Scientist: An arginine on one target helix sits among acidic and hydrophobic binder side chains. The target is a protein N-acetyltransferase of the RimJ/RimL family, and the binder is a 69-residue minibinder.

The target sequence is: MSELSPNTTITTKRLRLEPFAPDHATALNAINNEPEVMEFLSSGDPQSLDETRAGIARVQERWARLGYGWWSIFLRKTDTIIGAACVQNVSLIEGAELEIGWRLATAATGKGYATEAGLAAARYAFDVVGVDHVIAVADQRNINSHRVMKRIGMQFRSIERHYDEDCTTYVLHKADLTRS

The starting design is: SLTRRELFDELVEFLRDVFEQDDQEFLEYVAQALVNGEEVRFTAPDGNRYFAGNDSEDDFSGLVVINLN

This is the structural model for those sequences.
């Protein structure tokens, strides 16, 4: 059995992805409560800071147990949090396929950061966790997420039941990245 | 887009910043592997283990450097 590091950092051209940590709470809370971000979060209701802290703690537990979870996305140039990205079991069901996911502060959209972070999360799933594919799921109305999935190189798979909703589901296979 | 030499030089400077390291031989080793489209696992001078890979031939927009510790 391999032991995965619970604090794995990923560095990309413009980004640094750090696993959720308690001192990220204020920035993550602010991002989670932006109206455009809340539109597609599960509850749609504003989070208190304490609720954000509790979520961070739950993510830290998953990192320790599984070796994957959520990262805060830092912009390297300013050392500021601009969003979050993840690798997790879809619907948080043990043994389910791994999904990648992301969210960005509204001001950080339209600059290719979600694509960069999502691809980094996929590479982590392939090269560290060792899976041969990942999916991404989104509300059928979430056109911006569908665009990012395509830019990462994912292919539409089907409309599938995830999180008790019918979700647009895309797939990326590891072999698709190494093909030349 | 960058030539392979320009990509190599930019990767060396990127890696110098990421690792905060002046060991030119180490930096050139990792940069050369990335320019060649190789995935590399290594122990850096800081003692940590890393994985690095790059999916783009023209720049390093697909680059990841993952601390495995």
């Amino acid at each position: 059995m391999s032991e995965l590091s619970p604090n794995t950092t990923i560095t990309t051209k413009r980004l640094r992805l750090e696993p959720f940590a308690p001192d990220h709470a204020t920035a993550l809370n602010a991002i989670n409560n932006e109206p455009e971000v809340m539109e597609f979060l599960s509850s749609g209701d504003p989070q208190s800071l304490d609720e954000t802290r509790a979520g961070i703690a739950r993510v830290q537990e998953r990192w320790a147990r599984l070796g994957y979870g959520w990262w805060s996305i830092f912009l390297r140039k300013t050392d500021t949090i601009i969003g979050a990205a993840c690798v997790q079991n879809v619907s948080l069901i043990e043994g389910a396929e791994l999904e990648i996911g992301w969210r960005l502060a509204t001001a950080a959209t339209g600059k290719g950061y979600a694509t960069e972070a999502g691809l980094a999360a996929a590479r982590y799933a392939f090269d560290v966790v060792g899976v041969d594919h990942v999916i991404a799921v989104a509300d059928q109305r979430n056109i911006n997420s569908h665009r990012v999935m395509k830019r990462i190189g994912m292919q539409f798979r089907s409309i599938e039941r995830h999180y008790d909703e019918d979700c647009t589901t895309y797939v990326l296979h590891k072999a698709d990245l190494t093909r030349s | 887009s960058l030539t392979r030499r320009e990509l190599f030089d930019e990767l060396v400077e990127f890696l110098r910043d990421v690792f905060e390291q002046d060991d030119q031989e180490f930096l050139e080793y990792v940069a050369q592997a990335l320019v060649n489209g190789e995935e590399v696992r290594f122990t850096a001078p800081d003692g940590n283990r890393y994985f690095a890979g790059n999916d783009s031939e023209d720049d390093f927009s697909g680059l990841v450097v993952i601390n495995l510790n």

How do they fit together?

Colleague: Everything said here about binding, structures and outcomes alike, comes from computational prediction rather than measurement. That arginine, target Arg123, forms salt bridges with binder Glu39 and Asp55. The binder's third strand pairs with the target backbone at Thr9 and Thr11, while its first helix lies against target Thr11 to Lys13 and Arg76. Each step is compared with the parent, the best design so far.

Scientist: What does Phe60Leu do in a binder loop?

Colleague: It is predicted to bind far more tightly and becomes the parent. Leucine rests against target Lys13 as phenylalanine does, and binder Glu57 gains contact with target Arg179. The smaller side chain may let the loop settle closer.

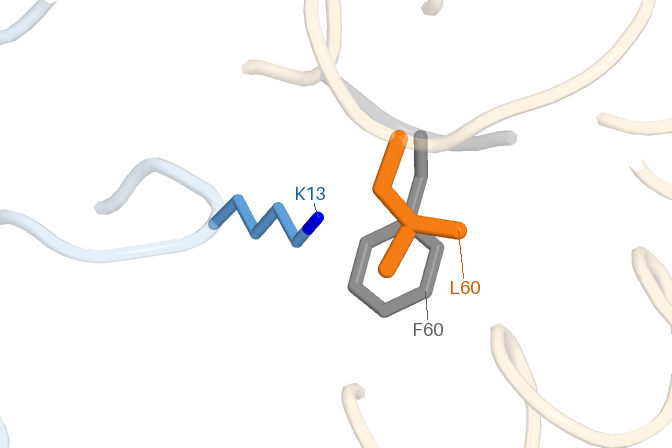
Phe60Leu beside target Lys13, with the old side chain gray, the new one orange and target residues blue. Here and below, any dashes link polar atoms that lie close in one sampled model; the text follows the consensus of the predictions, so the two can differ.

Scientist: And Glu57Asp in that loop, with Val65Ile in the third strand?

Colleague: Predicted binding is about the same, so the parent stays. The shorter Asp57 lets go of target Arg179, and binder Phe14 and Val64 lose target Thr12 and Ile10, respectively. Position 65 keeps its hydrogen bond to target Thr11, which involves only backbone atoms.

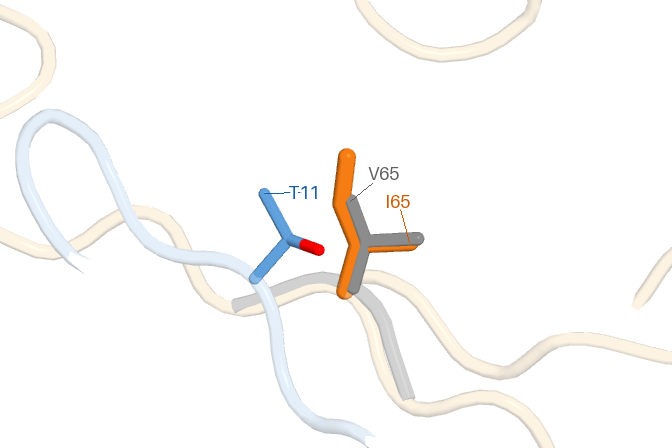
Val65Ile with target Thr11.

Scientist: What about Phe14Gly in the first helix?

Colleague: That variant is predicted to bind far more weakly. The ring covers target Thr11, Thr12, Lys13 and Arg76, whereas glycine holds no lasting contact. Binder Glu57 also loses target Arg179, and binder Val64 loses target Ile10. Glycine probably leaves a gap and may loosen the helix.

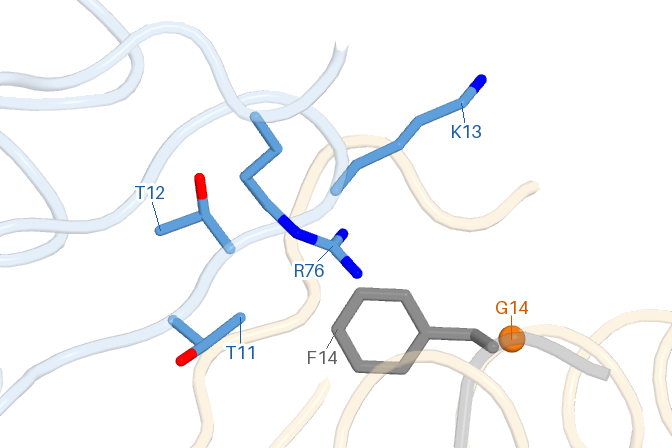
Phe14Gly with target Thr11, Thr12, Lys13 and Arg76.

Scientist: And Phe14Asp at the same position?

Colleague: Again, much weaker binding is predicted. Aspartate makes a salt bridge with target Arg76 but gives up the ring's packing. Binder Glu57 loses its contact, and binder Val64 parts from target Ile10 and Ala120. A charge pair apparently cannot replace a broad nonpolar surface here.

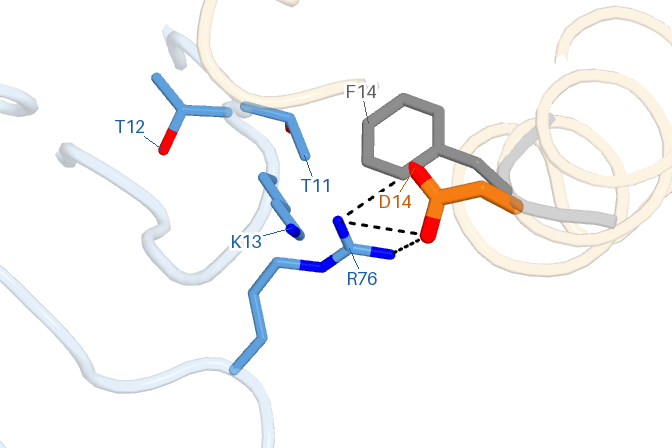
Phe14Asp with target Thr11, Thr12, Lys13 and Arg76.

Scientist: How does Leu68Lys fare, near the binder's C-terminus?

Colleague: It is predicted to bind more weakly. Leucine only grazes target Val128, and lysine finds no stable partner. Binder Glu57 again loses target Arg179. A charge may suit that nonpolar neighbor poorly, though so light a contact explains little.

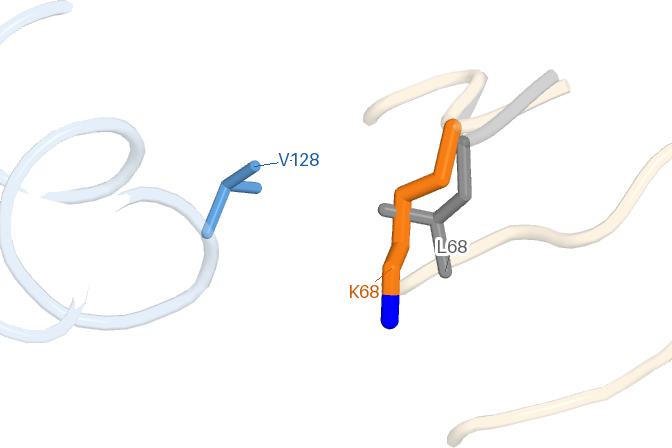
Leu68Lys with target Val128.

Scientist: What happens with Gly37Glu in a loop and Phe51Asn in the second strand?

Colleague: The pair is expected to bind more weakly. Phe51 lies against target Arg123 and Asp127, while asparagine merely skims Asp127. Glu37 loses glycine's faint contact with target Arg179. Binder Glu39 loses its salt bridge to Arg123, and binder Val64 its contact with target Ile10. Removing the ring is a plausible cause, but neither mutation is tested alone.

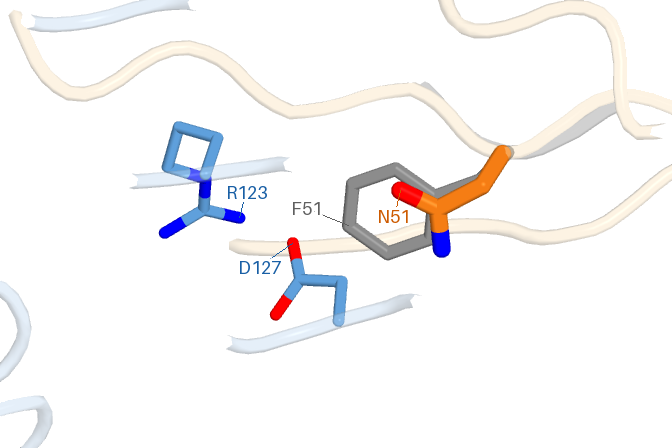
Phe51Asn with target Arg123 and Asp127.

Scientist: And Val35Asp in the second helix, with Ser61Ile in a loop?

Colleague: This design is predicted to bind far more weakly. In the parent, Val35 just reaches target Arg179, and Ser61 brushes target Leu119. The variant cannot be placed reliably on the target, so its contacts offer no explanation, and either mutation could be responsible.

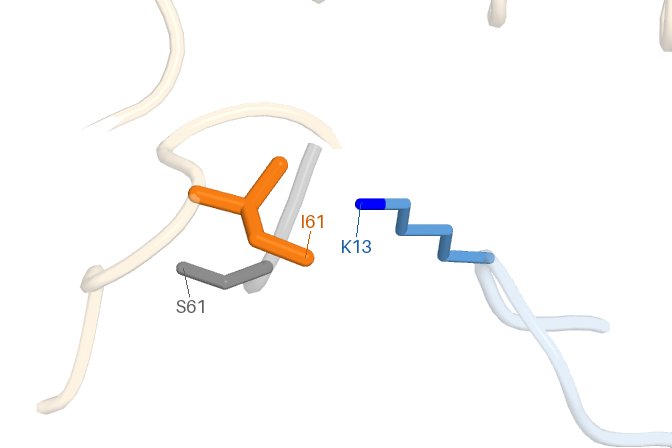
Ser61Ile, with the variant laid onto the parent's pose and target Lys13 drawn.

Scientist: What does Gly53Ala do in the second strand?

Colleague: Tighter binding is predicted, and it joins Leu60 in the parent. Both residues touch target Arg123 only lightly. Binder Glu39 gains a salt bridge with target Lys174, while binder Val64 loses target Ile10. Alanine may steady the strand, since it allows less backbone freedom than glycine.

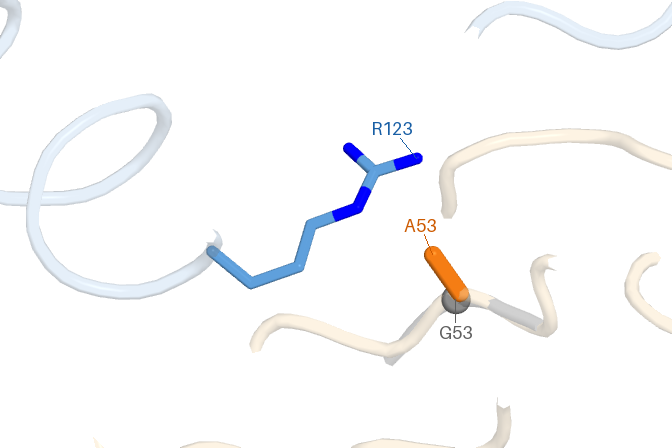
Gly53Ala with target Arg123.

Scientist: How about Val64Thr and Val65Ile together in the third strand?

Colleague: The result is predicted to bind more tightly, and both mutations carry forward. Threonine, branched like valine, still sits against target Ala120 and Arg123, and Ile65 keeps the backbone bond to target Thr11. Binder Phe51 and Ala53 gain packing against Arg123, although binder Phe14 loses target Thr12. A closer fit around the arginine may account for the gain, but the credit belongs to the pair.

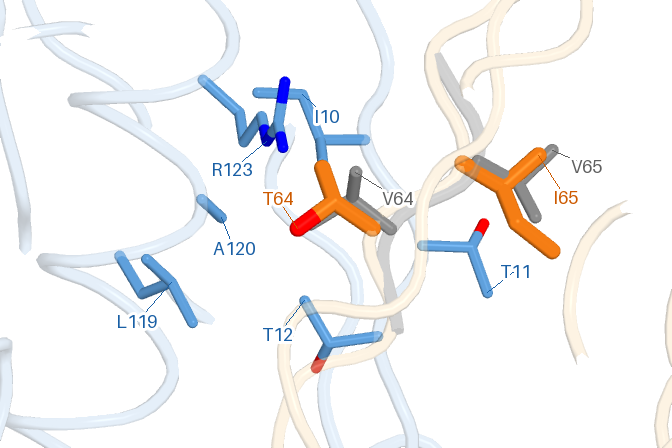
Val64Thr and Val65Ile with target Ile10, Thr11, Thr12, Leu119, Ala120 and Arg123.

Scientist: What comes of Asn36Asp in the second helix, with Asn67Arg in the third strand?

Colleague: Computed binding hardly changes, and neither is kept. Position 36 loses a glancing contact with target Arg179. Arg67 gives up packing against target Asn7 but retains the backbone bond to target Thr9, which may matter more.

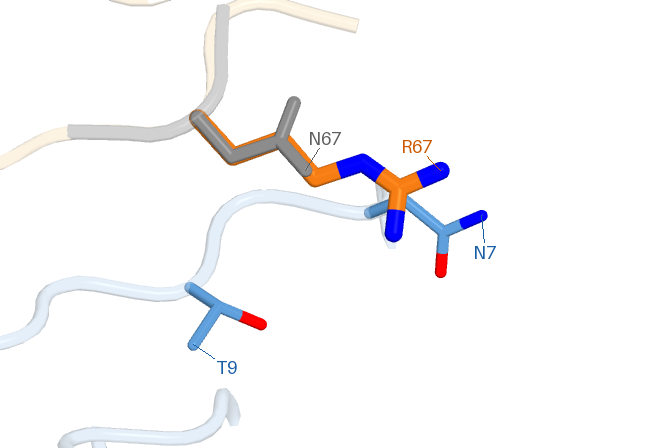
Asn67Arg with target Asn7 and Thr9.

Scientist: And Leu63Ile, also in the third strand?

Colleague: It is predicted to bind about as tightly as the parent, which stays. Either isomer makes only marginal contact with target Thr11, Thr12 and Lys13. Binder Phe14 trades target Arg76 for Thr12, apparently an even exchange.

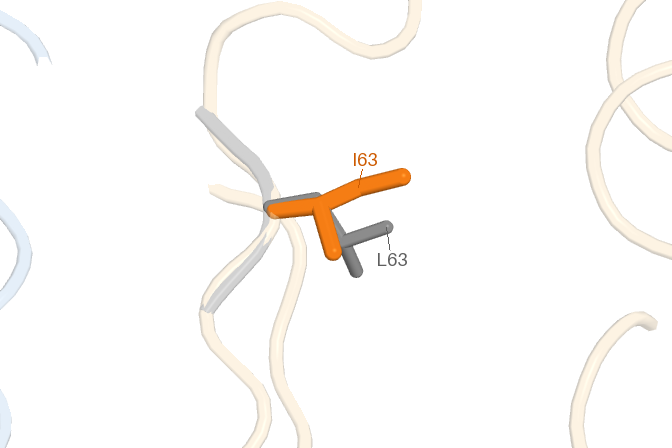
Leu63Ile, with no target residue close enough to be drawn.

Scientist: What if a step combines Thr64Val with Asn67Arg?

Colleague: Predicted binding stays level, so the parent stands. Valine meets target Ala120 and Arg123 as threonine does, and Arg67 again keeps target Thr9 while losing Asn7. Arg123 now touches binder Ile66 instead of packing against binder Phe51 and Ala53. The threonine hydroxyl seems dispensable in this combination.

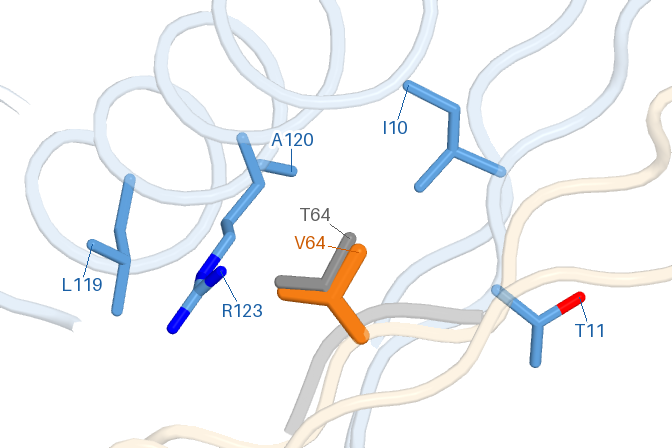
Thr64Val with target Ile10, Thr11, Leu119, Ala120 and Arg123.

Scientist: What does the loop mutation Glu39Asp do?

Colleague: It makes little difference to predicted binding and is not adopted. Aspartate loses glutamate's packing against target Arg123 but preserves the salt bridge, and both sit near the like charge of target Asp127. Charge appears to count for more than length here.

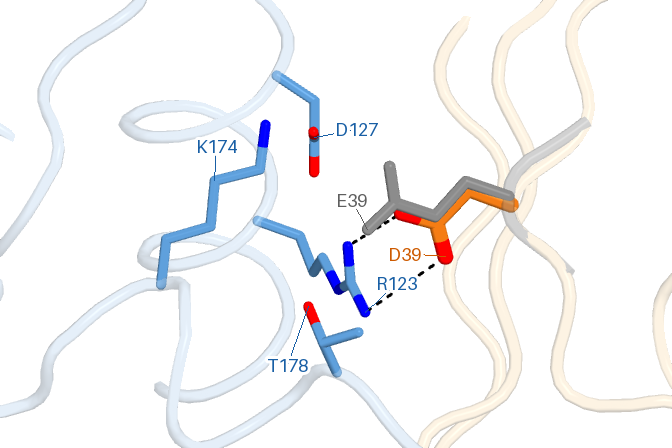
Glu39Asp with target Arg123, Asp127, Lys174 and Thr178.

Scientist: And Glu57Asp with Ile66Tyr in the third strand?

Colleague: That combination is predicted to bind far more weakly. Ile66 nestles among target Ile10, Tyr124 and Val128. Tyrosine loses Tyr124 and hydrogen-bonds to target Asp127. Binder Asn67 loses its backbone bond to target Thr9, binder Arg41 its bond to Asp127, and binder Ala53 its packing against target Arg123, though binder Phe14 regains target Thr12. Asp57 still reaches target Arg179 and appears earlier in a neutral pair. The bulky ring may therefore be prying the strand away, although no variant isolates it.

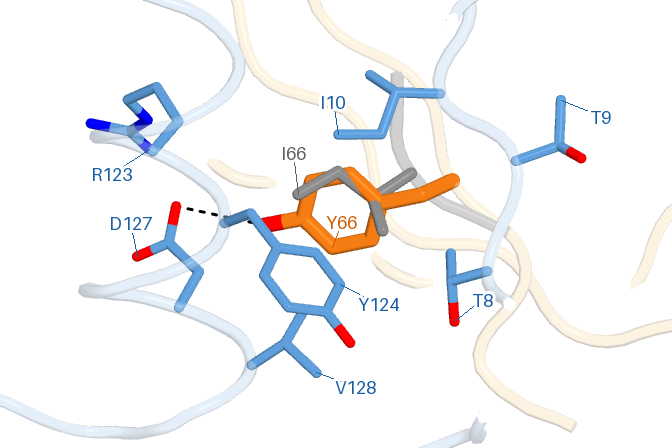
Ile66Tyr with target Thr8, Thr9, Ile10, Arg123, Tyr124, Asp127 and Val128.

Scientist: How does Ile65Val with Asn67Arg fare?

Colleague: Binding is expected to be essentially unchanged, and the parent remains. The backbone bonds to target Thr11 and Thr9 persist, position 67 loses target Asn7, and binder Phe14 picks up target Thr12. This fits positions that contribute mainly through their backbone.

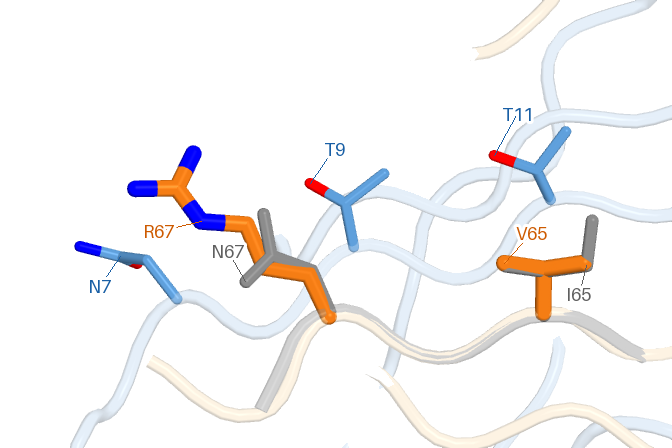
Asn67Arg and Ile65Val with target Asn7, Thr9 and Thr11.

Scientist: Which design comes out best overall?

Colleague: The one carrying Phe60Leu, Gly53Ala, Val64Thr and Val65Ile. It is predicted to bind far more tightly than the start, with a confidently modelled interface.

Its sequence is: SLTRRELFDELVEFLRDVFEQDDQEFLEYVAQALVNGEEVRFTAPDGNRYFAANDSEDDLSGLTIINLN

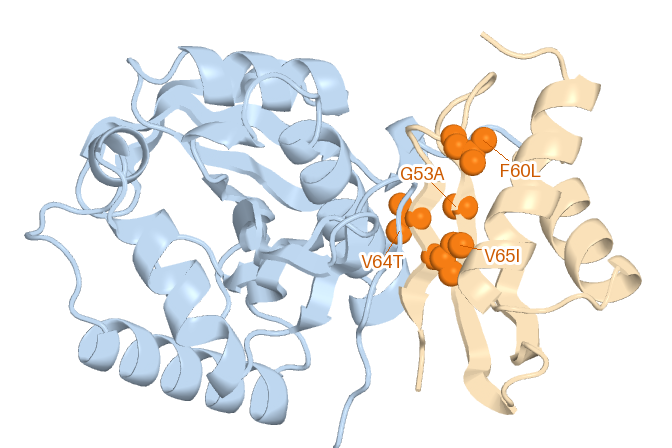
The final complex, with the target pale blue, the binder pale orange and side chains that differ from the start as orange spheres.

Scientist: So what does this target want from a binder?

Colleague: The predictions favor a strand paired with target Thr9 and Thr11 through binder positions 67 and 65, whose side chains have some latitude. Between them, a branched hydrophobic residue such as Ile66 suits the patch of target Ile10, Tyr124 and Val128. Near target Lys13, they favor a large nonpolar residue at binder position 14, and leucine over phenylalanine at 60. Around target Arg123, the preferred binder has an acid at 39, alanine at 53, threonine or valine at 64, and probably an aromatic ring at 51.

They argue against glycine or aspartate at binder position 14 and lysine at 68. Tyrosine at 66, Gly37Glu with Phe51Asn, and Val35Asp with Ser61Ile also look best avoided, though that evidence comes only from paired mutations.